# Mutating a nanobody against a Xanthomonas lytic transglycosylase domain-containing protein

Target sequence: MLLEFMDLAQQCAPTVAPQTMAALVQVESGFNPYAVGVVDGRLARQPVNLEEAVATAQQLEAGGWNFSLGIAQVNRHNLPKYKLTYAQAFDACANLRVGRD

Starting nanobody, numbered sequentially rather than by an antibody scheme: QVQLQESGGGLVQAGGSLRLSCTASGRTSSINVVGWFRQAPGKDREFVAAIQWGTGRTDNAGSVKGRFTISRDNAKNTVYLQMNSLKPEDTAVYYCAALGPPRPGSRVFELYWGQGTQVTVSS

This is the structural model for those sequences.
């Protein structure tokens, strides 16, 4: 659980102390790898699996909305810089790697 | 609340065509965008096409561009996916999804799914 997250954080974002990353992730998503945050809005229910998360992201994009994805809440506009698809952005390790900057 | 029902799936030979329908009922005025997604066995669900309810603007995934066309019949609260030049790799369960628009003054979004319809393309 928390120890498993700290191992993941050390592996995926080694330039940030795992406890610092855990505090950030707690605030950003509550450790939800499928979290979607809508700029100037919110979802009535957060996605609970990858299928819902990707569909939500695609629909928000098609509707012209801005949003952030995943455990560290990476903004959608940063994904092209790191060549991530929406599905890849919800992977906790990839999300943490991008979220460290 | 919005309910979505897909129809029009079936078995078709490669090179053939099918038209899928997604009929929306309930509070359809709350729909902002309707999209089609598909999931082949053992693969992730992927985006196919979407249409903005109000403007009619459409977007297609690259893999189906030129072959699939999404459209809307306003009178019937129905979105269509016209699938032409079908290939065996188009075999999947096709899902309709809608993201409800916020109420005026509220930015609360809700995602609705249909139950899916099977499309099987034989070689």
């Amino acid at each position: 659980m928390l120890l498993e997250f700290m191992d993941l954080a050390q592996q995926c974002a080694p330039t940030v102390a795992p406890q610092t990353m855990a505090a950030l992730v707690q605030v950003e998503s509550g450790f939800n790898p499928y979290a979607v945050g809508v700029v100037d809005g919110r979802l009535a229910r957060q996605p609970v699996n990858l299928e819902e998360a990707v569909a939500t992201a695609q629909q928000l994009e098609a509707g012209g909305w801005n949003f952030s994805l995943g455990i560290a809440q990476v903004n959608r506009h940063n994904l092209p810089k790191y060549k991530l698809t929406y599905a890849q952005a919800f992977d906790a390790c990839a999300n943490l790697r991008v979220g460290r900057d | 609340q919005v309910q979505l029902q897909e129809s029009g799936g079936g078995l078709v030979q490669a090179g053939g065509s099918l038209r899928l329908s997604c009929t929306a009922s309930g509070r359809t005025s709350s729909i902002n965008v309707v999209g089609w997604f598909r999931q082949a066995p053992g693969k992730d669900r992927e985006f196919v096409a979407a249409i903005q309810w109000g403007t009619g603007r459409t977007d297609n995934a690259g893999s189906v561009k030129g072959r699939f066309t999404i459209s809307r019949d306003n009178a019937k609260n129905t979105v269509y996916l016209q699938m032409n030049s079908l290939k065996p790799e188009d075999t999947a369960v096709y899902y309709c999804a809608a993201l409800g628009p916020p109420r005026p003054g509220s930015r609360v979004f809700e995602l609705y799914w249909g139950q899916g319809t099977q499309v099987t393309v034989s070689s």

All structures and outcomes here are computed, not measured, and may not reflect real binding.

## Round 1: arginine 107 to tryptophan

The starting binder has no reliable pose, so Arg107 in its CDR3 has no assignable contacts. Which word describes the predicted effect of tryptophan here?

Decline. The pose stays uncertain, so contacts offer no explanation. The starting design remains the incumbent, the best so far.

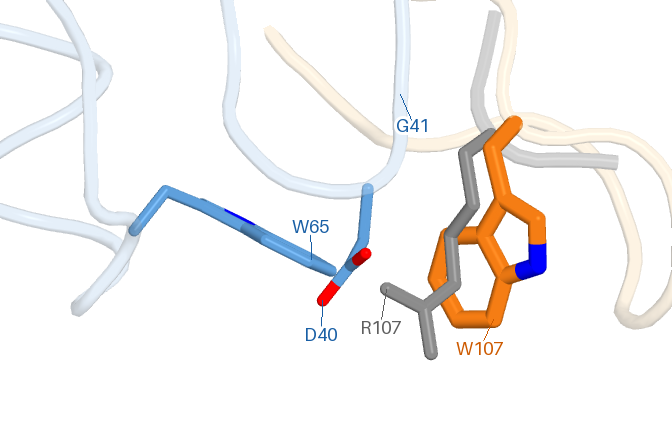
Arginine 107 to tryptophan near target Asp40, Gly41 and Trp65, with the old side chain gray, the new one orange and target residues blue. In every panel, a dashed line is a polar contact in that particular model; some don't hold up in repeat predictions, and the text doesn't count them.

## Round 2: phenylalanine 109 to leucine

Binder Phe109, also in CDR3, likewise lacks known contacts. Is the leucine variant predicted to bind more strongly than the incumbent?

Yes, and it becomes the incumbent. A credible pose emerges: Leu109 rests against target Val38 and Trp65, while its backbone hydrogen-bonds to the backbone of target loop residues Arg42 and Ala44. A flexible aliphatic side chain may suit this hydrophobic spot better than a rigid ring.

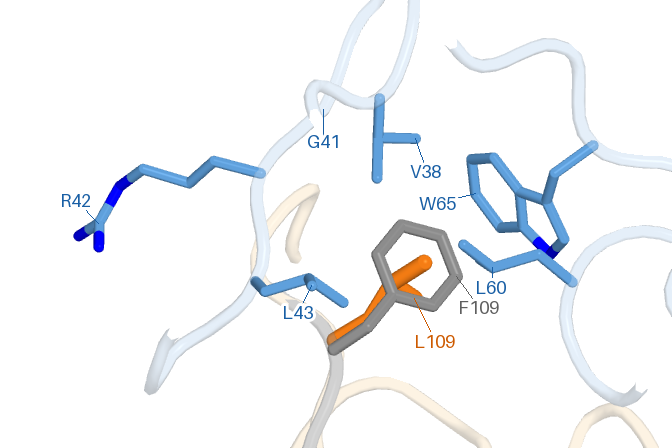
Phenylalanine 109 to leucine beside target Val38, Arg42 and Trp65.

## Round 3: valine 33 to leucine and alanine 98 to lysine

Binder Val33 in CDR1 lies against target Ala62 and Gly63, and Ala98 in CDR3 grazes target Gln59. Do these mutations bring a predicted gain, a loss or no change?

A large loss, and the pose becomes unreliable. Larger side chains may crowd the target helix, but neither mutation can be blamed individually.

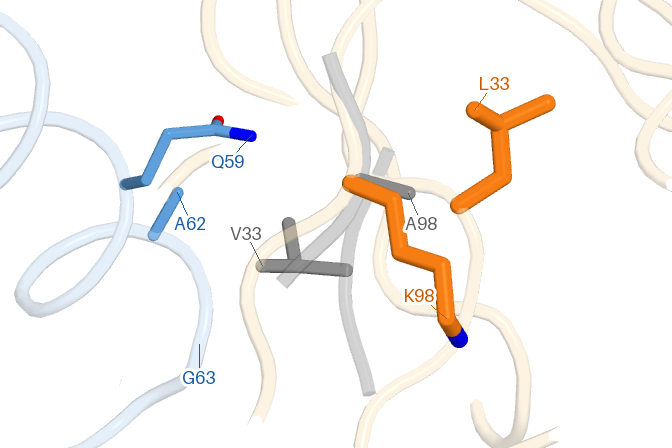
Valine 33 to leucine and alanine 98 to lysine, laid onto the earlier pose near target Gln59, Ala62 and Gly63.

## Round 4: proline 102 to isoleucine

Binder Pro102 in CDR3 makes no consistent target contact. True or false: isoleucine here is expected to cost some binding?

False; predicted binding improves greatly, and this variant becomes the incumbent. Ile102 only brushes target Ala44, and binder Arg107 loses its contact with target Asp40. Contacts hardly explain the gain; removing proline's backbone constraint may let CDR3 settle better.

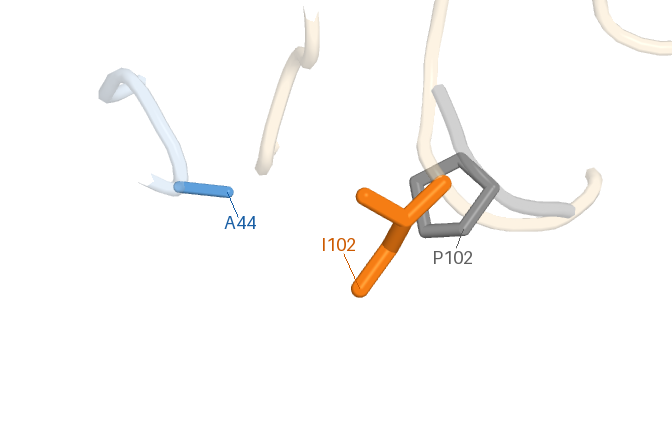
Proline 102 to isoleucine near target Ala44.

## Round 5: glutamate 110 to aspartate

Binder Glu110 in CDR3 touches target Ala44. What is the expected outcome of shortening it to aspartate?

Binding is likely comparable, so the incumbent stays. Asp110 keeps that contact and forms a salt bridge with target Arg45. Water may compete for these charges, leaving little net benefit.

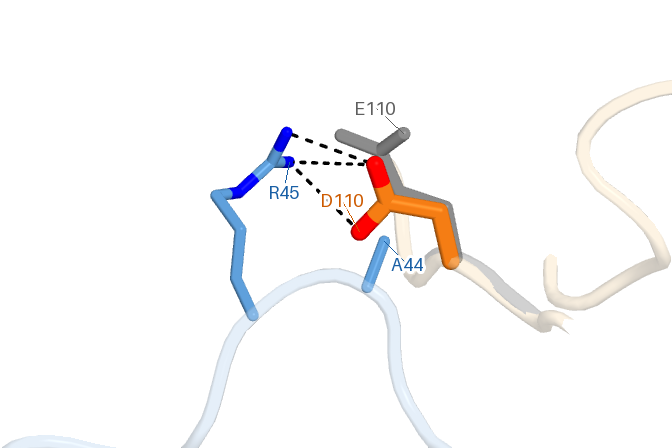
Glutamate 110 to aspartate beside target Ala44 and Arg45.

## Round 6: leucine 109 to tyrosine

Binder Leu109 touches target Val38 and Trp65 and pairs its backbone with Arg42 and Ala44. What is tyrosine predicted to do to binding?

Weaken. Tyr109 has the same partners, so any difference probably lies in how its bulkier ring fits. Leucine stays.

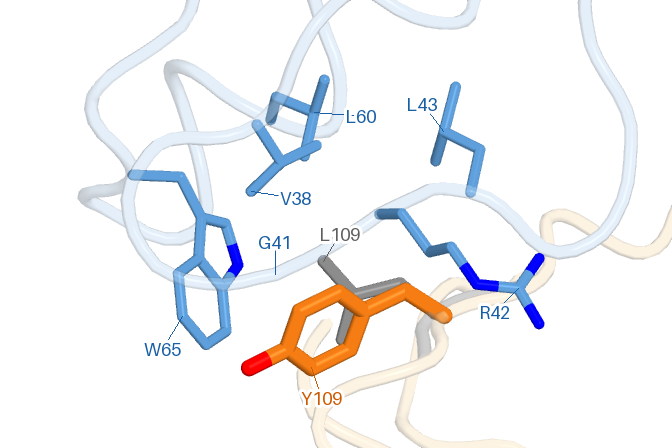
Leucine 109 to tyrosine beside target Val38, Arg42 and Trp65.

## Round 7: aspartate 59 to leucine

Binder Asp59 in CDR2 has no lasting contact with the target. Does leucine make a stronger predicted binder?

No, an equivalent one, and it is not kept. Leu59 reaches target Ala62, but this hydrophobic contact may be too peripheral to matter.

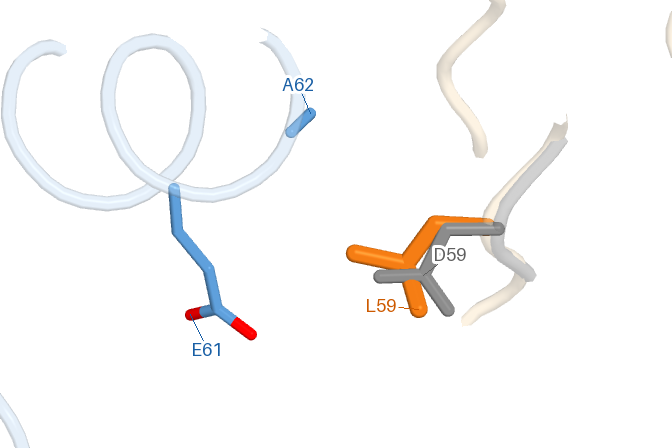
Aspartate 59 to leucine near target Glu61 and Ala62.

## Round 8: leucine 109 to phenylalanine

This mutation restores the binder's original residue, now alongside Ile102, where leucine meets target Val38, Trp65, Arg42 and Ala44. Is a gain, a loss or no change expected?

A large loss. Phe109 keeps those partners, but the binder's Arg45 loses its salt bridge to target Glu51, and the binder's Asp44 presses against that same glutamate, placing like charges together. Binder Val33 gains contact with target Gln59. The ring may shift the whole binder, although why it fares worse than tyrosine is unclear.

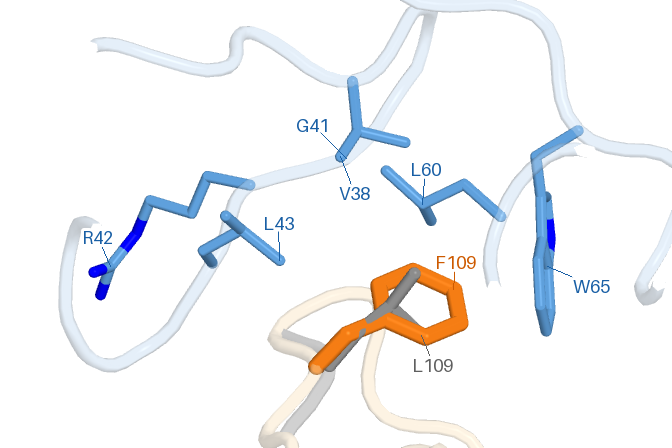
Leucine 109 to phenylalanine beside target Val38, Arg42 and Trp65.

## Round 9: leucine 109 to glycine

Glycine removes the binder side chain that lies against target Val38 and Trp65. True or false: the model predicts a cost to binding?

True, and a large one; no dependable pose remains. Losing the hydrophobic anchor and loosening the backbone probably both undermine the pairing with the target loop.

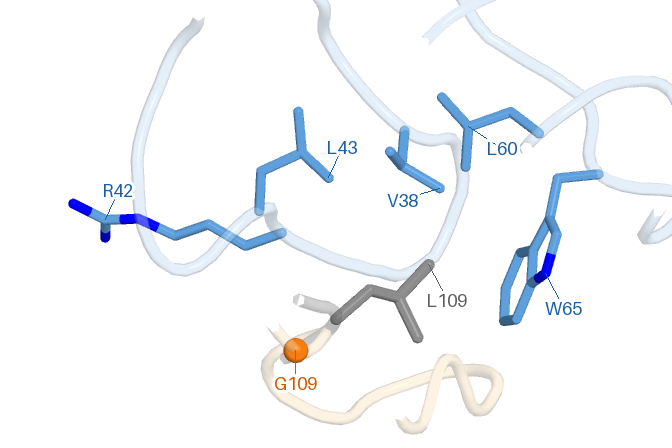
Leucine 109 to glycine near target Val38, Arg42 and Trp65.

## Round 10: valine 108 to threonine

Binder Val108 in CDR3 sits against target Arg42 and Ala44. How is threonine expected to compare?

About equally, so the incumbent stands. Thr108 has a similar branched shape and keeps these contacts, suggesting that a hydroxyl is tolerated here.

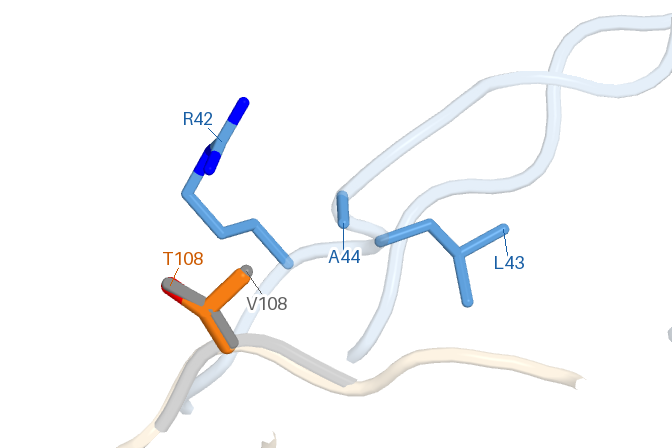
Valine 108 to threonine beside target Arg42, Leu43 and Ala44.

## Round 11: glycine 100 to alanine and valine 108 to threonine

In the binder's CDR3, Gly100 has no regular target partner, while Val108 touches target Arg42 and Ala44. Which word sums up the pair's predicted effect?

Improvement, and both mutations enter the incumbent. Ala100 makes no lasting contact either, Thr108 keeps valine's partners, and binder Val33 now reaches target Gln59. Since threonine alone changes little, the gain probably comes from alanine or the combination, perhaps by stiffening CDR3.

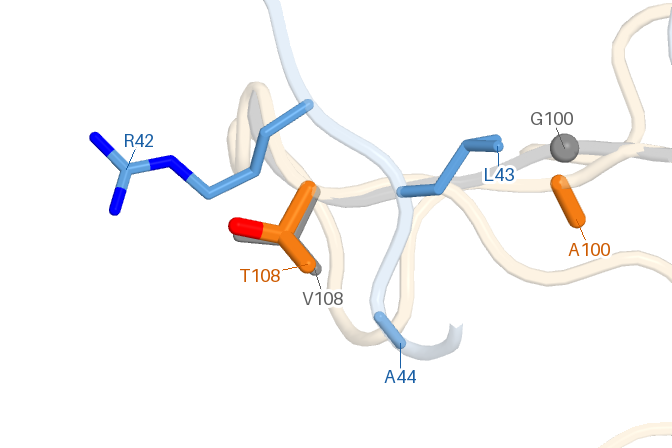
Glycine 100 to alanine and valine 108 to threonine, with target Arg42, Leu43 and Ala44.

## Round 12: glycine 35 to leucine

Binder Gly35 in CDR1 makes glancing contact with target Gln59. Is the leucine variant expected to bind more tightly?

No, far more weakly. Leu35 presses on Gln59, but binder Ala97 loses its backbone hydrogen bond to that residue, and binder Phe47 loses contact with target Gln58. The added bulk seems to push the helix away, so glycine stays.

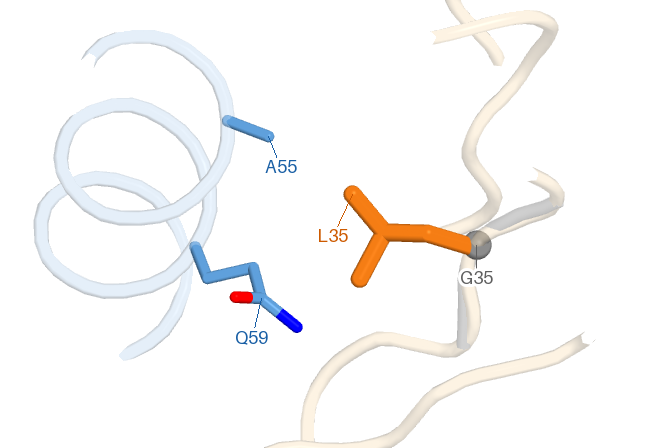
Glycine 35 to leucine near target Ala55 and Gln59, with the old binder laid onto the new pose.

## Round 13: leucine 109 to glutamine

In the current incumbent, Leu109 touches target Trp65 and pairs its backbone with Arg42 and Ala44. Does glutamine give a modelled gain, a loss or no change?

A loss. Gln109 preserves these contacts, but binder Val33 and Leu99 both part from target Gln59. A polar amide may sit less comfortably in this hydrophobic spot, disturbing the neighboring interface.

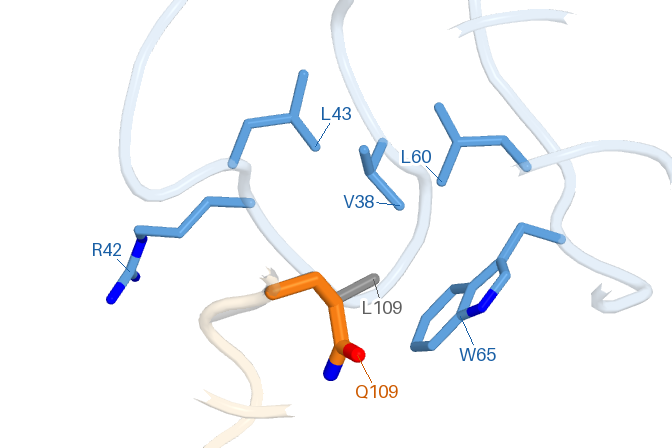
Leucine 109 to glutamine beside target Val38, Arg42 and Trp65.

## Round 14: alanine 50 to proline

Binder Ala50 in CDR2 just reaches target Ala62. True or false: proline is predicted to weaken binding?

False; expected binding is about the same, and the incumbent stays. Pro50 meets Ala62 more fully, but as in round 7, extra contact there seems to be worth little.

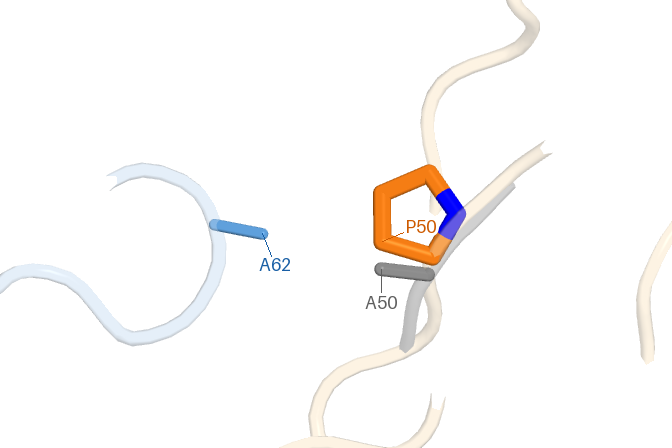
Alanine 50 to proline beside target Ala62.

## Round 15: serine 30 to asparagine

Binder Ser30 in CDR1 has no persistent target contact. What outcome is expected from asparagine?

Binding is likely comparable, and serine stays. Asn30 finds no partner either, so this exchange of small polar residues probably lies outside the interface.

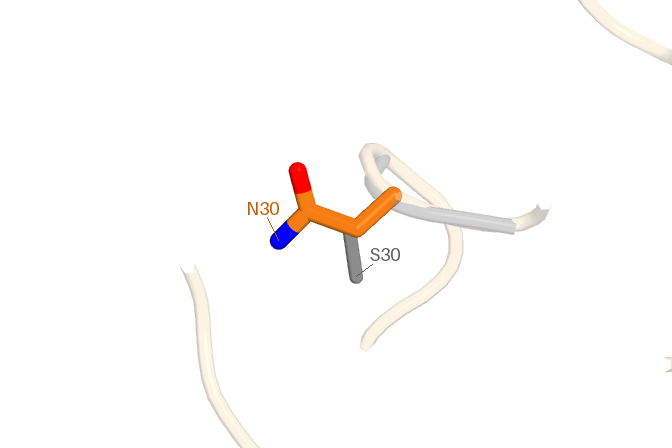
Serine 30 to asparagine, with no target residue close enough to be drawn.

## Round 16: glutamine 52 to valine and leucine 109 to valine

Binder Gln52 in CDR2 hydrogen-bonds to the backbone of target Ala62, while Leu109 meets target Trp65, Arg42 and Ala44. What is the predicted consequence of valine at both positions?

Decline. Val52 cannot form that bond and only skims Ala62, while Val109 keeps leucine's partners. Binder Arg57 now hydrogen-bonds to the Ala62 backbone and binder Arg107 touches target Asp40 and Trp65, but binder Val33 loses target Gln59. Either the missing amide or the shorter anchor could be responsible.

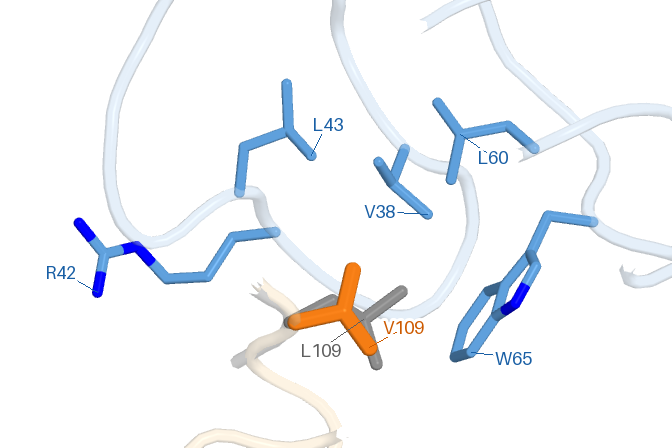
Leucine 109 to valine beside target Val38, Arg42 and Trp65.

## What this target wants from a binder

The best design comes from round 11 and carries Ala100, Ile102, Thr108 and Leu109. It has a confident modelled interface and is predicted to bind far better than the start.

Its sequence: QVQLQESGGGLVQAGGSLRLSCTASGRTSSINVVGWFRQAPGKDREFVAAIQWGTGRTDNAGSVKGRFTISRDNAKNTVYLQMNSLKPEDTAVYYCAALAPIRPGSRTLELYWGQGTQVTVSS

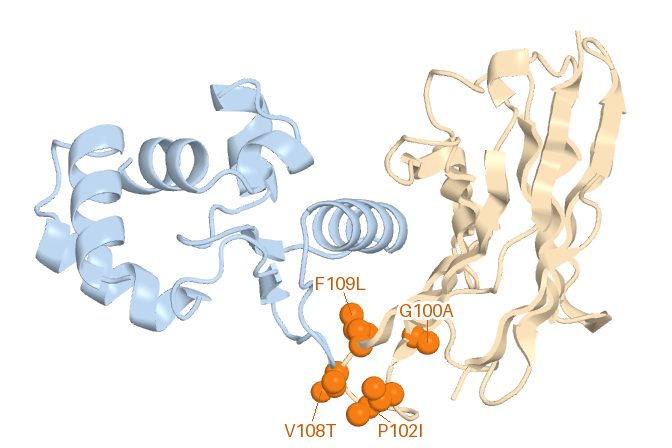
The final complex, with the target pale blue, the binder pale orange and side chains that differ from the start as orange spheres.

The predictions favor a CDR3 that pairs its backbone with the target loop, through binder Arg107 to Arg42 and binder Leu109 to Arg42 and Ala44. Position 109 does best with a medium-sized hydrophobic side chain against target Trp65: leucine beats both aromatics tried, as well as glutamine and glycine. Binder position 108 accepts valine or threonine, and 110 either acidic residue. Isoleucine at 102 and, less certainly, alanine at 100 appear to help by shaping CDR3.

Along the target helix, the models place the binder's aromatic Phe37, Phe47 and Trp113 over Ala55, Gln58 and Gln59. The binder's aliphatic Val33, Leu99 and Leu111 also meet Gln59, which hydrogen-bonds to the backbone of binder Ala97. Polar groups flank this patch: binder Gln39 and Arg45 engage target Glu51, despite the binder's acidic Asp44 nearby, while binder Gln52 bonds to target Ala62 and binder Asn32 to target Gly63 and Trp65. Most of these binder positions are untested individually.

The predictions argue against bulk at binder position 35, against enlarging 33 and 98 together, and against valine at both 52 and 109. Extra contacts with target Ala62 or Arg45 bring no clear predicted gain.